Sequence changes in a nanobody designed against a DUF448 protein

The target is a DUF448 domain-containing protein from Actinomycetes.

Target sequence: MAGPSPHRPERTCIGCRETAPRDQLMRLVREPAPDGTAPQIRLDPRKVAPGRGAWLHPDASCLDLALRRGGLARSFRGAVRTDQLLGDLEAFEPTIQWK

Starting nanobody, numbered sequentially along the chain: EVQLVESGGGLVQPGGSLTLSCAASGSTSSIYIMAWYRQAPGKKRELVAGITRKGRTYYMDSVKGRFTISRDNAKNSVYLQMNSLRAEDTAVYYCTAIANDEERGELESYWGQGTLVTVSS

The predicted pose of the binder on its target:
């Protein structure tokens, strides 16, 4: 048995705050900005990027809740930027299981 | 900012059909996903169907084969053709969009006010 565990680890969605198997969620990670501006939030479609991640259902309702509730800033311990995230979502569209 | 206006809701008999429309206006150049959600009284809001800018479609299981989502990117509009309607389809239907806000460039989720669909004898 190589790679991830055969059981289904669960994560909490930062939008709706319900738990779900991690393979039903998309992973977001912080990309540090070299010039000291707020870091970008990036999609991690392979779920392997190092560091702390946040988990989110791939739907508009959970995204809206995460943005409005300050869930991204709380999960990443500070102000963050999302202006590259849409490009990530479009670039990795085949791997996102929108629901 | 994006404004979403739904239309086409109403009262229809079981087995009937309706077409919902949603037009986006304002800062619409970066809309990636448009979708329909619905919420029946006492139930959680649920995705009905969605469509990406590239045309990939998604449907909840109970509507697959009965509902068709389509999109006109030039008009920034999305349509939901609902056929073979059932009482369980009664709900307020919401148009949604995921886009960057043009002033800030930040990712935003936008929701319309909703349109009521009632399926009843």
């Amino acid at each position: 048995m190589a790679g991830p565990s055969p059981h289904r680890p669960e994560r909490t969605c930062i939008g709706c705050r319900e738990t779900a198997p991690r393979d039903q969620l998309m992973r977001l990670v912080r990309e540090p900005a070299p010039d000291g501006t707020a870091p970008q939030i990036r999609l991690d479609p392979r779920k392997v990027a190092p560091g702390r991640g946040a988990w989110l259902h791939p739907d508009a309702s959970c995204l809206d809740l995460a943005l409005r509730r300050g869930g991204l800033a709380r999960s990443f311990r500070g102000a963050v930027r999302t202006d590259q995230l849409l490009g990530d979502l479009e670039a990795f569209e085949p791997t996102i299981q929108w629901k | 900012e994006v404004q979403l206006v739904e239309s086409g809701g109403g009262l229809v008999q079981p087995g009937g059909s309706l077409t919902l429309s949603c037009a986006a206006s304002g800062s619409t150049s970066s809309i990636y996903i448009m979708a329909w959600y619905r919420q029946a009284p006492g139930k959680k809001r649920e995705l009905v169907a969605g469509i990406t800018r590239k045309g990939r479609t998604y449907y909840m299981d109970s509507v697959k084969g009965r509902f068709t989502i389509s999109r006109d990117n030039a008009k920034n509009s999305v349509y939901l053709q609902m056929n073979s309607l059932r009482a369980e389809d009664t709900a307020v239907y919401y148009c949604t969009a995921i886009a960057n806000d043009e002033e800030r460039g930040e990712l935003e989720s936008y929701w319309g006010q909703g349109t009521l669909v009632t399926v009843s004898s």

All structures and effects on binding are computed estimates, presumably reasonable but not measured.

In round 1, following Tyr32Arg in CDR1 and Arg56Gly in CDR2, predicted affinity decreases sharply relative to the starting design, which is the initial reference. Binder Tyr32 lies against target Leu86, Leu89, Glu90, Glu93 and Trp98, and hydrogen-bonds to Glu93 and the Leu89 backbone. Binder Arg56 bonds to the backbone of target Glu93 and Pro94. The variant cannot be placed reliably, so its contacts are unknown.

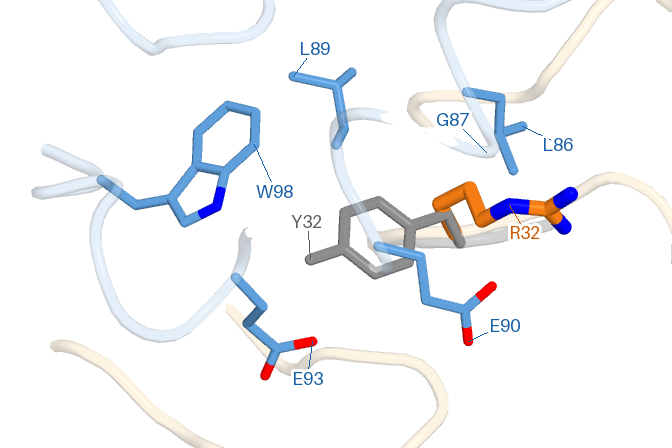
Tyr32Arg laid onto the reference pose near target Leu86, Leu89 and Glu93, with the old side chain gray, the new one orange and target residues blue. Only one of the repeated predictions is pictured each time, with dashes for its possible hydrogen bonds; a bond that most other predictions lack is treated as absent in the text.

Round 2 tests Tyr32His with Ser109Lys in CDR3: this variant is predicted to bind far worse. Lysine could in principle pair with target Asp64, which binder Ser109 touches, while histidine offers the target leucines a smaller, more polar ring. No dependable pose emerges to show either effect.

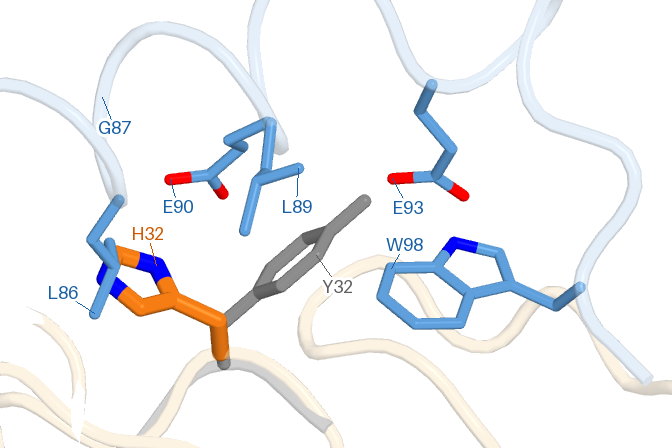
Tyr32His laid onto the reference pose near target Leu86, Leu89 and Glu93.

In round 3, Tyr32Lys and Arg56Lys greatly decrease the binder's predicted affinity, and its placement is again uncertain. Position 56 keeps its charge this time, which points tentatively to the loss of Tyr32 as the shared problem.

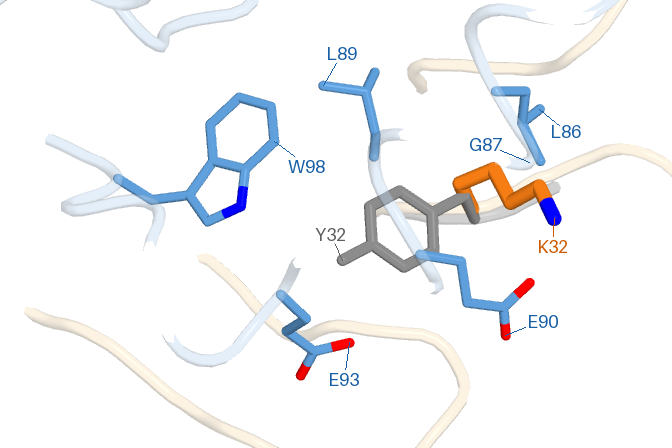
Tyr32Lys laid onto the reference pose near target Glu90, Glu93 and Trp98.

Carrying Arg53Lys in CDR2 and Ile98Met in CDR3, the round 4 binder is expected to bind far worse than the reference. Binder Arg53 forms a salt bridge with target Glu90, and binder Ile98 rests against target Ala60 and Leu63. Although charge and hydrophobic character are preserved, the variant has no reliable pose, suggesting that side-chain shape matters at one or both sites.

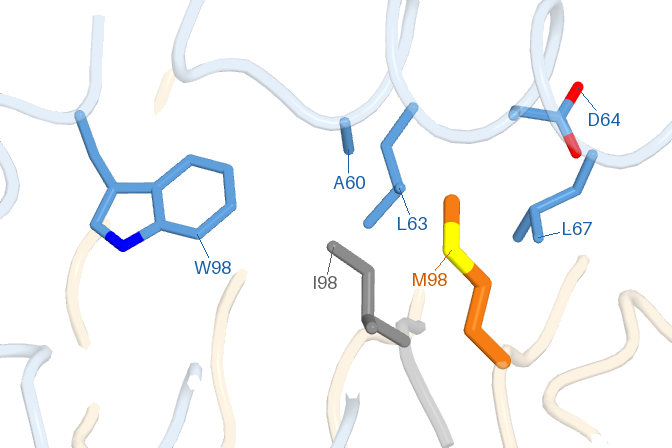
Ile98Met beside target Ala60, Leu63, Asp64 and Leu67.

In the round 5 binder, the CDR3 changes Glu106Ser and Ser109Arg strongly reduce predicted binding. Binder Glu106 forms a salt bridge with target Arg81 and hydrogen bonds with target Thr82 and Asp83, whereas serine hardly reaches this stretch. Binder Arg109 gains a salt bridge to target Asp64, but the pose shifts and binder Tyr32 loses its hydrogen bonds. The losses apparently outweigh the gains.

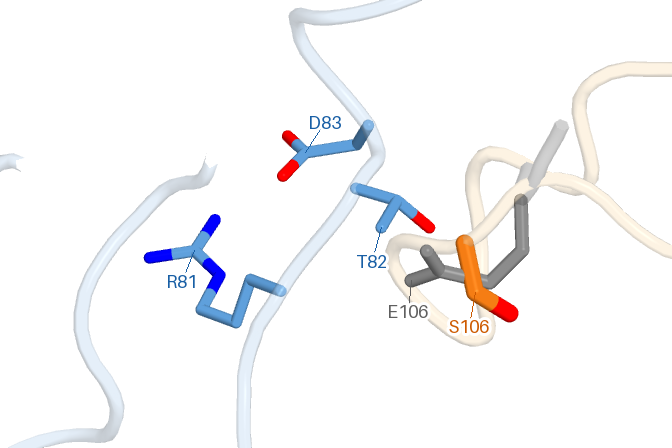
Glu106Ser beside target Arg81, Thr82 and Asp83.

In round 6, predicted affinity following Tyr32Arg alone decreases sharply, and no trustworthy pose is found. This change is therefore enough by itself to disrupt the modelled complex. Together with the histidine and lysine variants, it suggests that the nearby target glutamates cannot compensate for losing the tyrosine's fit against the leucines.

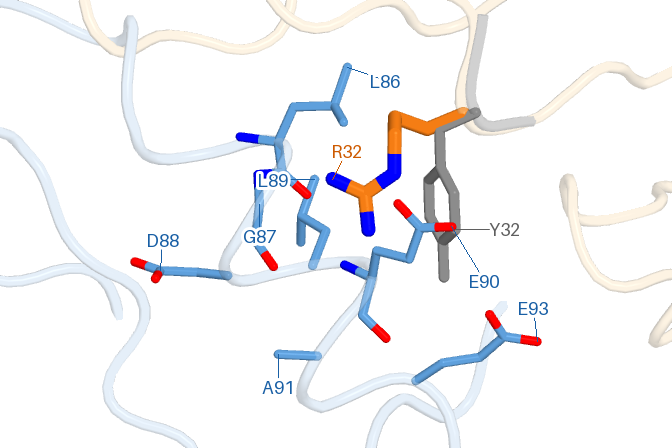
Tyr32Arg alone, laid onto the reference pose near target Leu86, Leu89, Glu90 and Glu93.

Round 7 tests Leu107Val in CDR3: this variant is predicted to bind better. Leucine contacts target Leu85 and Leu86, while valine contacts target Leu67, Thr82 and Leu86 and keeps the backbone hydrogen bond to Thr82. The shorter side chain may let the binder settle differently. In the shifted pose, binder framework residue Tyr37 gains contacts with target Asp64 and Arg68, while binder Tyr32 and Ile33 leave target Trp98. This variant becomes the reference.

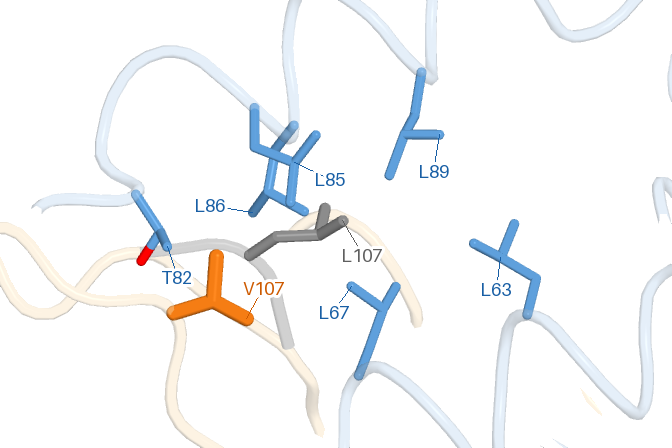
Leu107Val among target Leu67, Thr82, Leu85 and Leu86.

In round 8, Lys54Arg in CDR2 and the reversion Val107Leu decrease the binder's predicted affinity. Binder Lys54 touches target Glu90, whereas arginine bonds to that residue's backbone and touches target Glu93. Binder Leu107 regains target Leu85, the pose shifts, and binder Tyr37 loses its recent gains. This fits a preference for valine, although the arginine may also contribute.

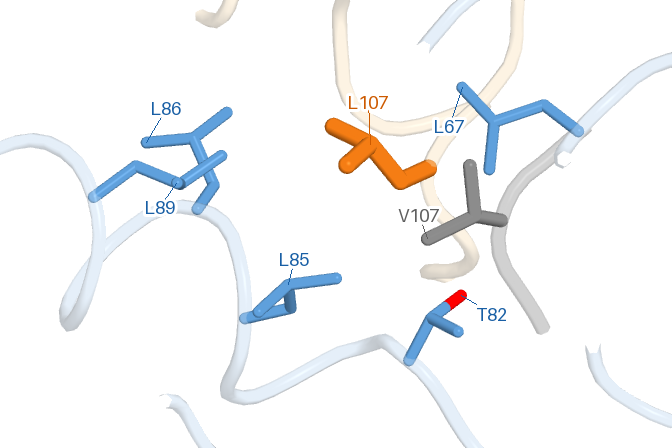
Val107Leu among target Leu67, Thr82, Leu85 and Leu86.

Carrying Thr52Met and Tyr58Trp in CDR2, the round 9 binder is expected to bind worse than the reference. Methionine keeps contact with target Trp98 but loses threonine's hydrogen bond to target Glu93. Binder Tyr58 touches target Ala60, Asp64 and Trp98 and hydrogen-bonds to Asp64, while tryptophan retains only Ala60. Each change removes a hydroxyl group, and either could account for the decline.

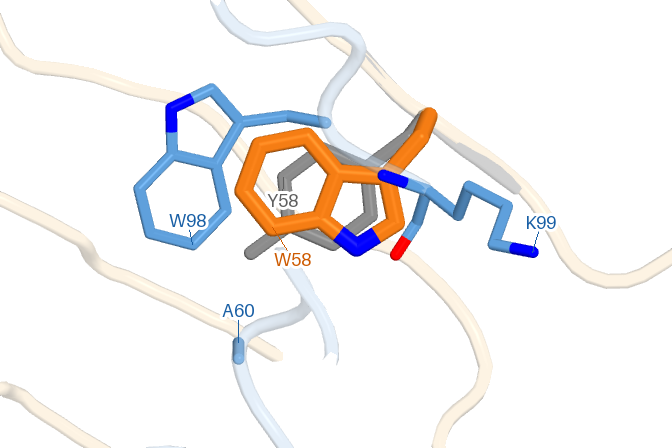
Tyr58Trp near target Ala60, Trp98 and Lys99, with the reference binder laid onto the new pose.

In the round 10 binder, Asn100Met in CDR3 strongly reduces predicted binding. Asparagine hydrogen-bonds to the backbone of target Asp83, and methionine touches that residue without the bond. The pose shifts, separating binder Tyr32 from target Glu93. The small polar amide probably helps hold the loop in position.

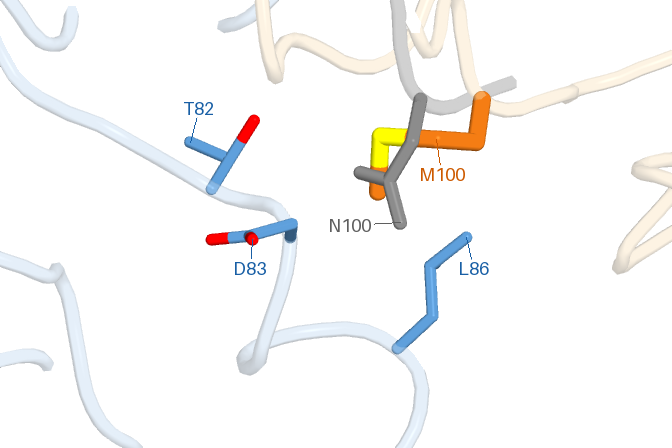
Asn100Met beside target Thr82, Asp83 and Leu86.

In round 11, following Tyr58Glu in CDR2 and Ala99Gly in CDR3, predicted affinity increases. Binder Glu58 trades the tyrosine's contacts for contact with target Asp59 and a hydrogen bond to the backbone of target Ala60, where an amide near the start of a helix may suit a carboxylate. Binder position 99 only grazes target Leu86 before and after. Binder Ile98 gains contact with target Leu63 and Asp64, and binder Ser109 bonds to Asp64 as binder Tyr37 releases it. Neither change can be credited alone, and both pass into the new reference.

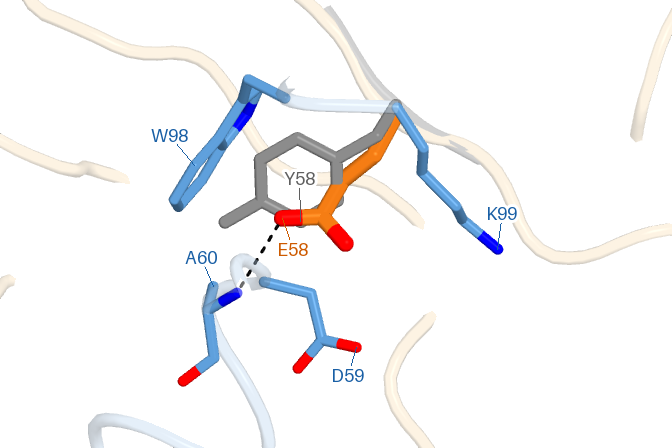
Tyr58Glu near target Asp59, Ala60 and Trp98, with the earlier binder laid onto the new pose.

Round 12 tests Glu58Tyr with Ile98Leu: this variant is predicted to bind far worse. Tyrosine recovers its former contacts, while binder Ser109 loses its bond to target Asp64. Binder Ile98 spans target Leu63, Asp64, Leu67 and Leu86, but leucine reaches only Leu67. Its different branching may fit this largely hydrophobic patch poorly, although the reversion's share is unknown.

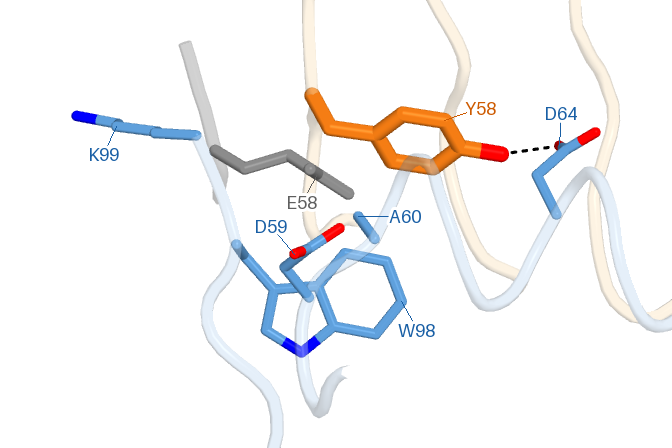
Glu58Tyr near target Asp59, Ala60, Asp64 and Trp98.

In round 13, Glu58Tyr and Ile98Tyr greatly decrease the binder's predicted affinity. The complex is too uncertain for contacts to be assigned. Since earlier references accommodate Tyr58, a bulky ring in the space occupied by binder Ile98 is the likelier cause.

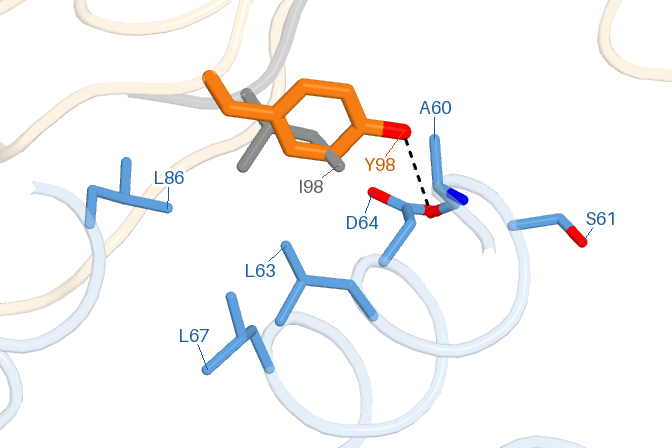
Ile98Tyr among target Leu63, Asp64, Leu67 and Leu86.

Carrying Gly99Gln, the round 14 binder is expected to bind far worse than the reference, and it has no reliable placement. Glycine only brushes target Leu86, so the contacts do not explain the result. The loop may need a small residue here, as both alanine and glycine are accommodated.

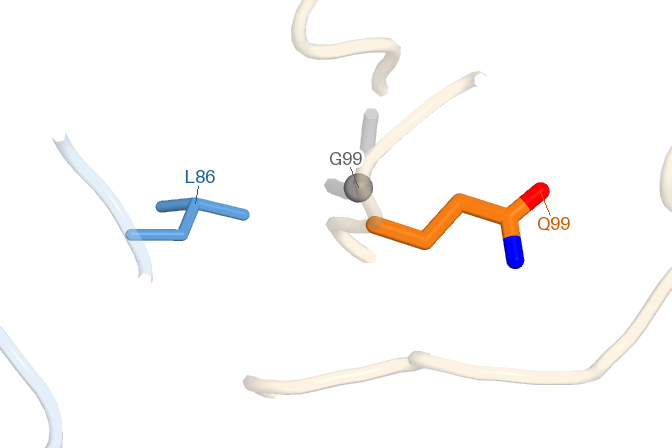
Gly99Gln beside target Leu86.

In the round 15 binder, Arg53Asn reduces predicted binding. The salt bridge to target Glu90 becomes a hydrogen bond from a neutral side chain. Binder Lys54 also loses contact with that glutamate, and binder Ile98 with target Leu86. Arginine's charge and reach together appear to suit this acidic helix face.

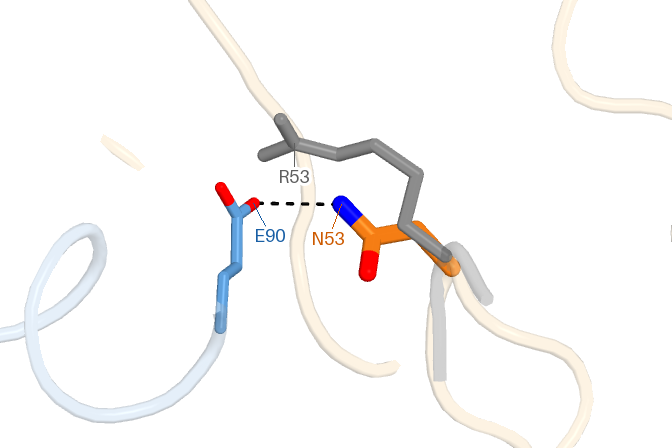
Arg53Asn beside target Glu90.

In round 16, following Ile33Val in CDR1 and Ile98Thr, predicted affinity decreases sharply. In the reference, binder Ile33 lies against target Ala60 and Trp98. Both changes remove hydrophobic bulk, and threonine would bring a hydroxyl toward the target leucines. The variant lacks a dependable pose, and the two effects cannot be separated.

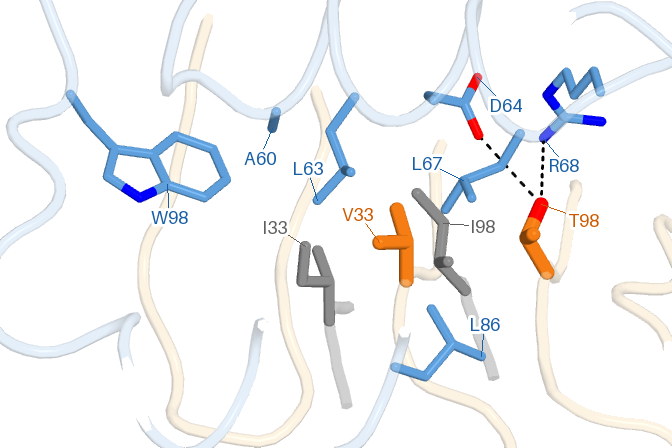
Ile98Thr and Ile33Val near target Ala60, Leu63, Leu67, Leu86 and Trp98.

The best design is the round 11 variant, which carries Tyr58Glu, Ala99Gly and Leu107Val. It is predicted to bind far better than the starting nanobody, and its interface is modelled with confidence.

Final sequence: EVQLVESGGGLVQPGGSLTLSCAASGSTSSIYIMAWYRQAPGKKRELVAGITRKGRTEYMDSVKGRFTISRDNAKNSVYLQMNSLRAEDTAVYYCTAIGNDEERGEVESYWGQGTLVTVSS

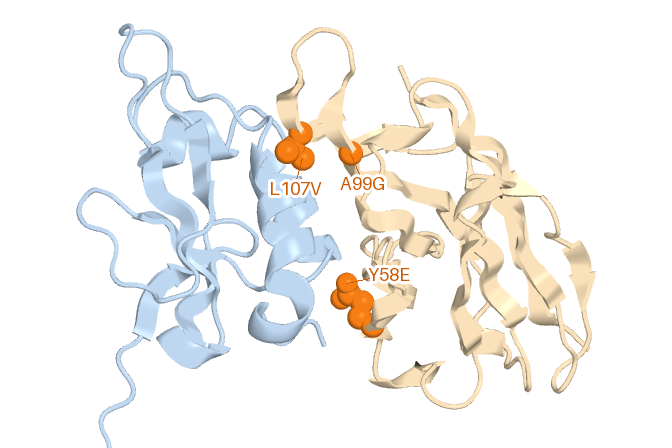
The final complex, with the target pale blue, the binder pale orange and the changes Tyr58Glu, Ala99Gly and Leu107Val as orange spheres.

Against this target, the predictions favor closely fitted hydrophobic contacts bordered by polar bonds. Binder Tyr32 covers target Leu86 and Leu89 while bonding to Glu93, and the beta-branched binder residues Ile98 and Val107 together cover target Leu63, Leu67 and Leu86. Around them, the favored binder has Arg53 paired with target Glu90, Thr52 bonded to target Glu93, and Ser109 and framework Trp111 bonded to target Asp64. Binder Glu58, which reaches the target Ala60 backbone, is favored in combination with Gly99.

Single changes in the binder argue against arginine at 32, asparagine at 53, glutamine at 99 and methionine at 100, and favor valine over leucine at 107. Every replacement of Ile98 also accompanies a large predicted loss, although always alongside another change. Adding positive charge simply because an acidic target residue is nearby brings no predicted benefit in any variant tried.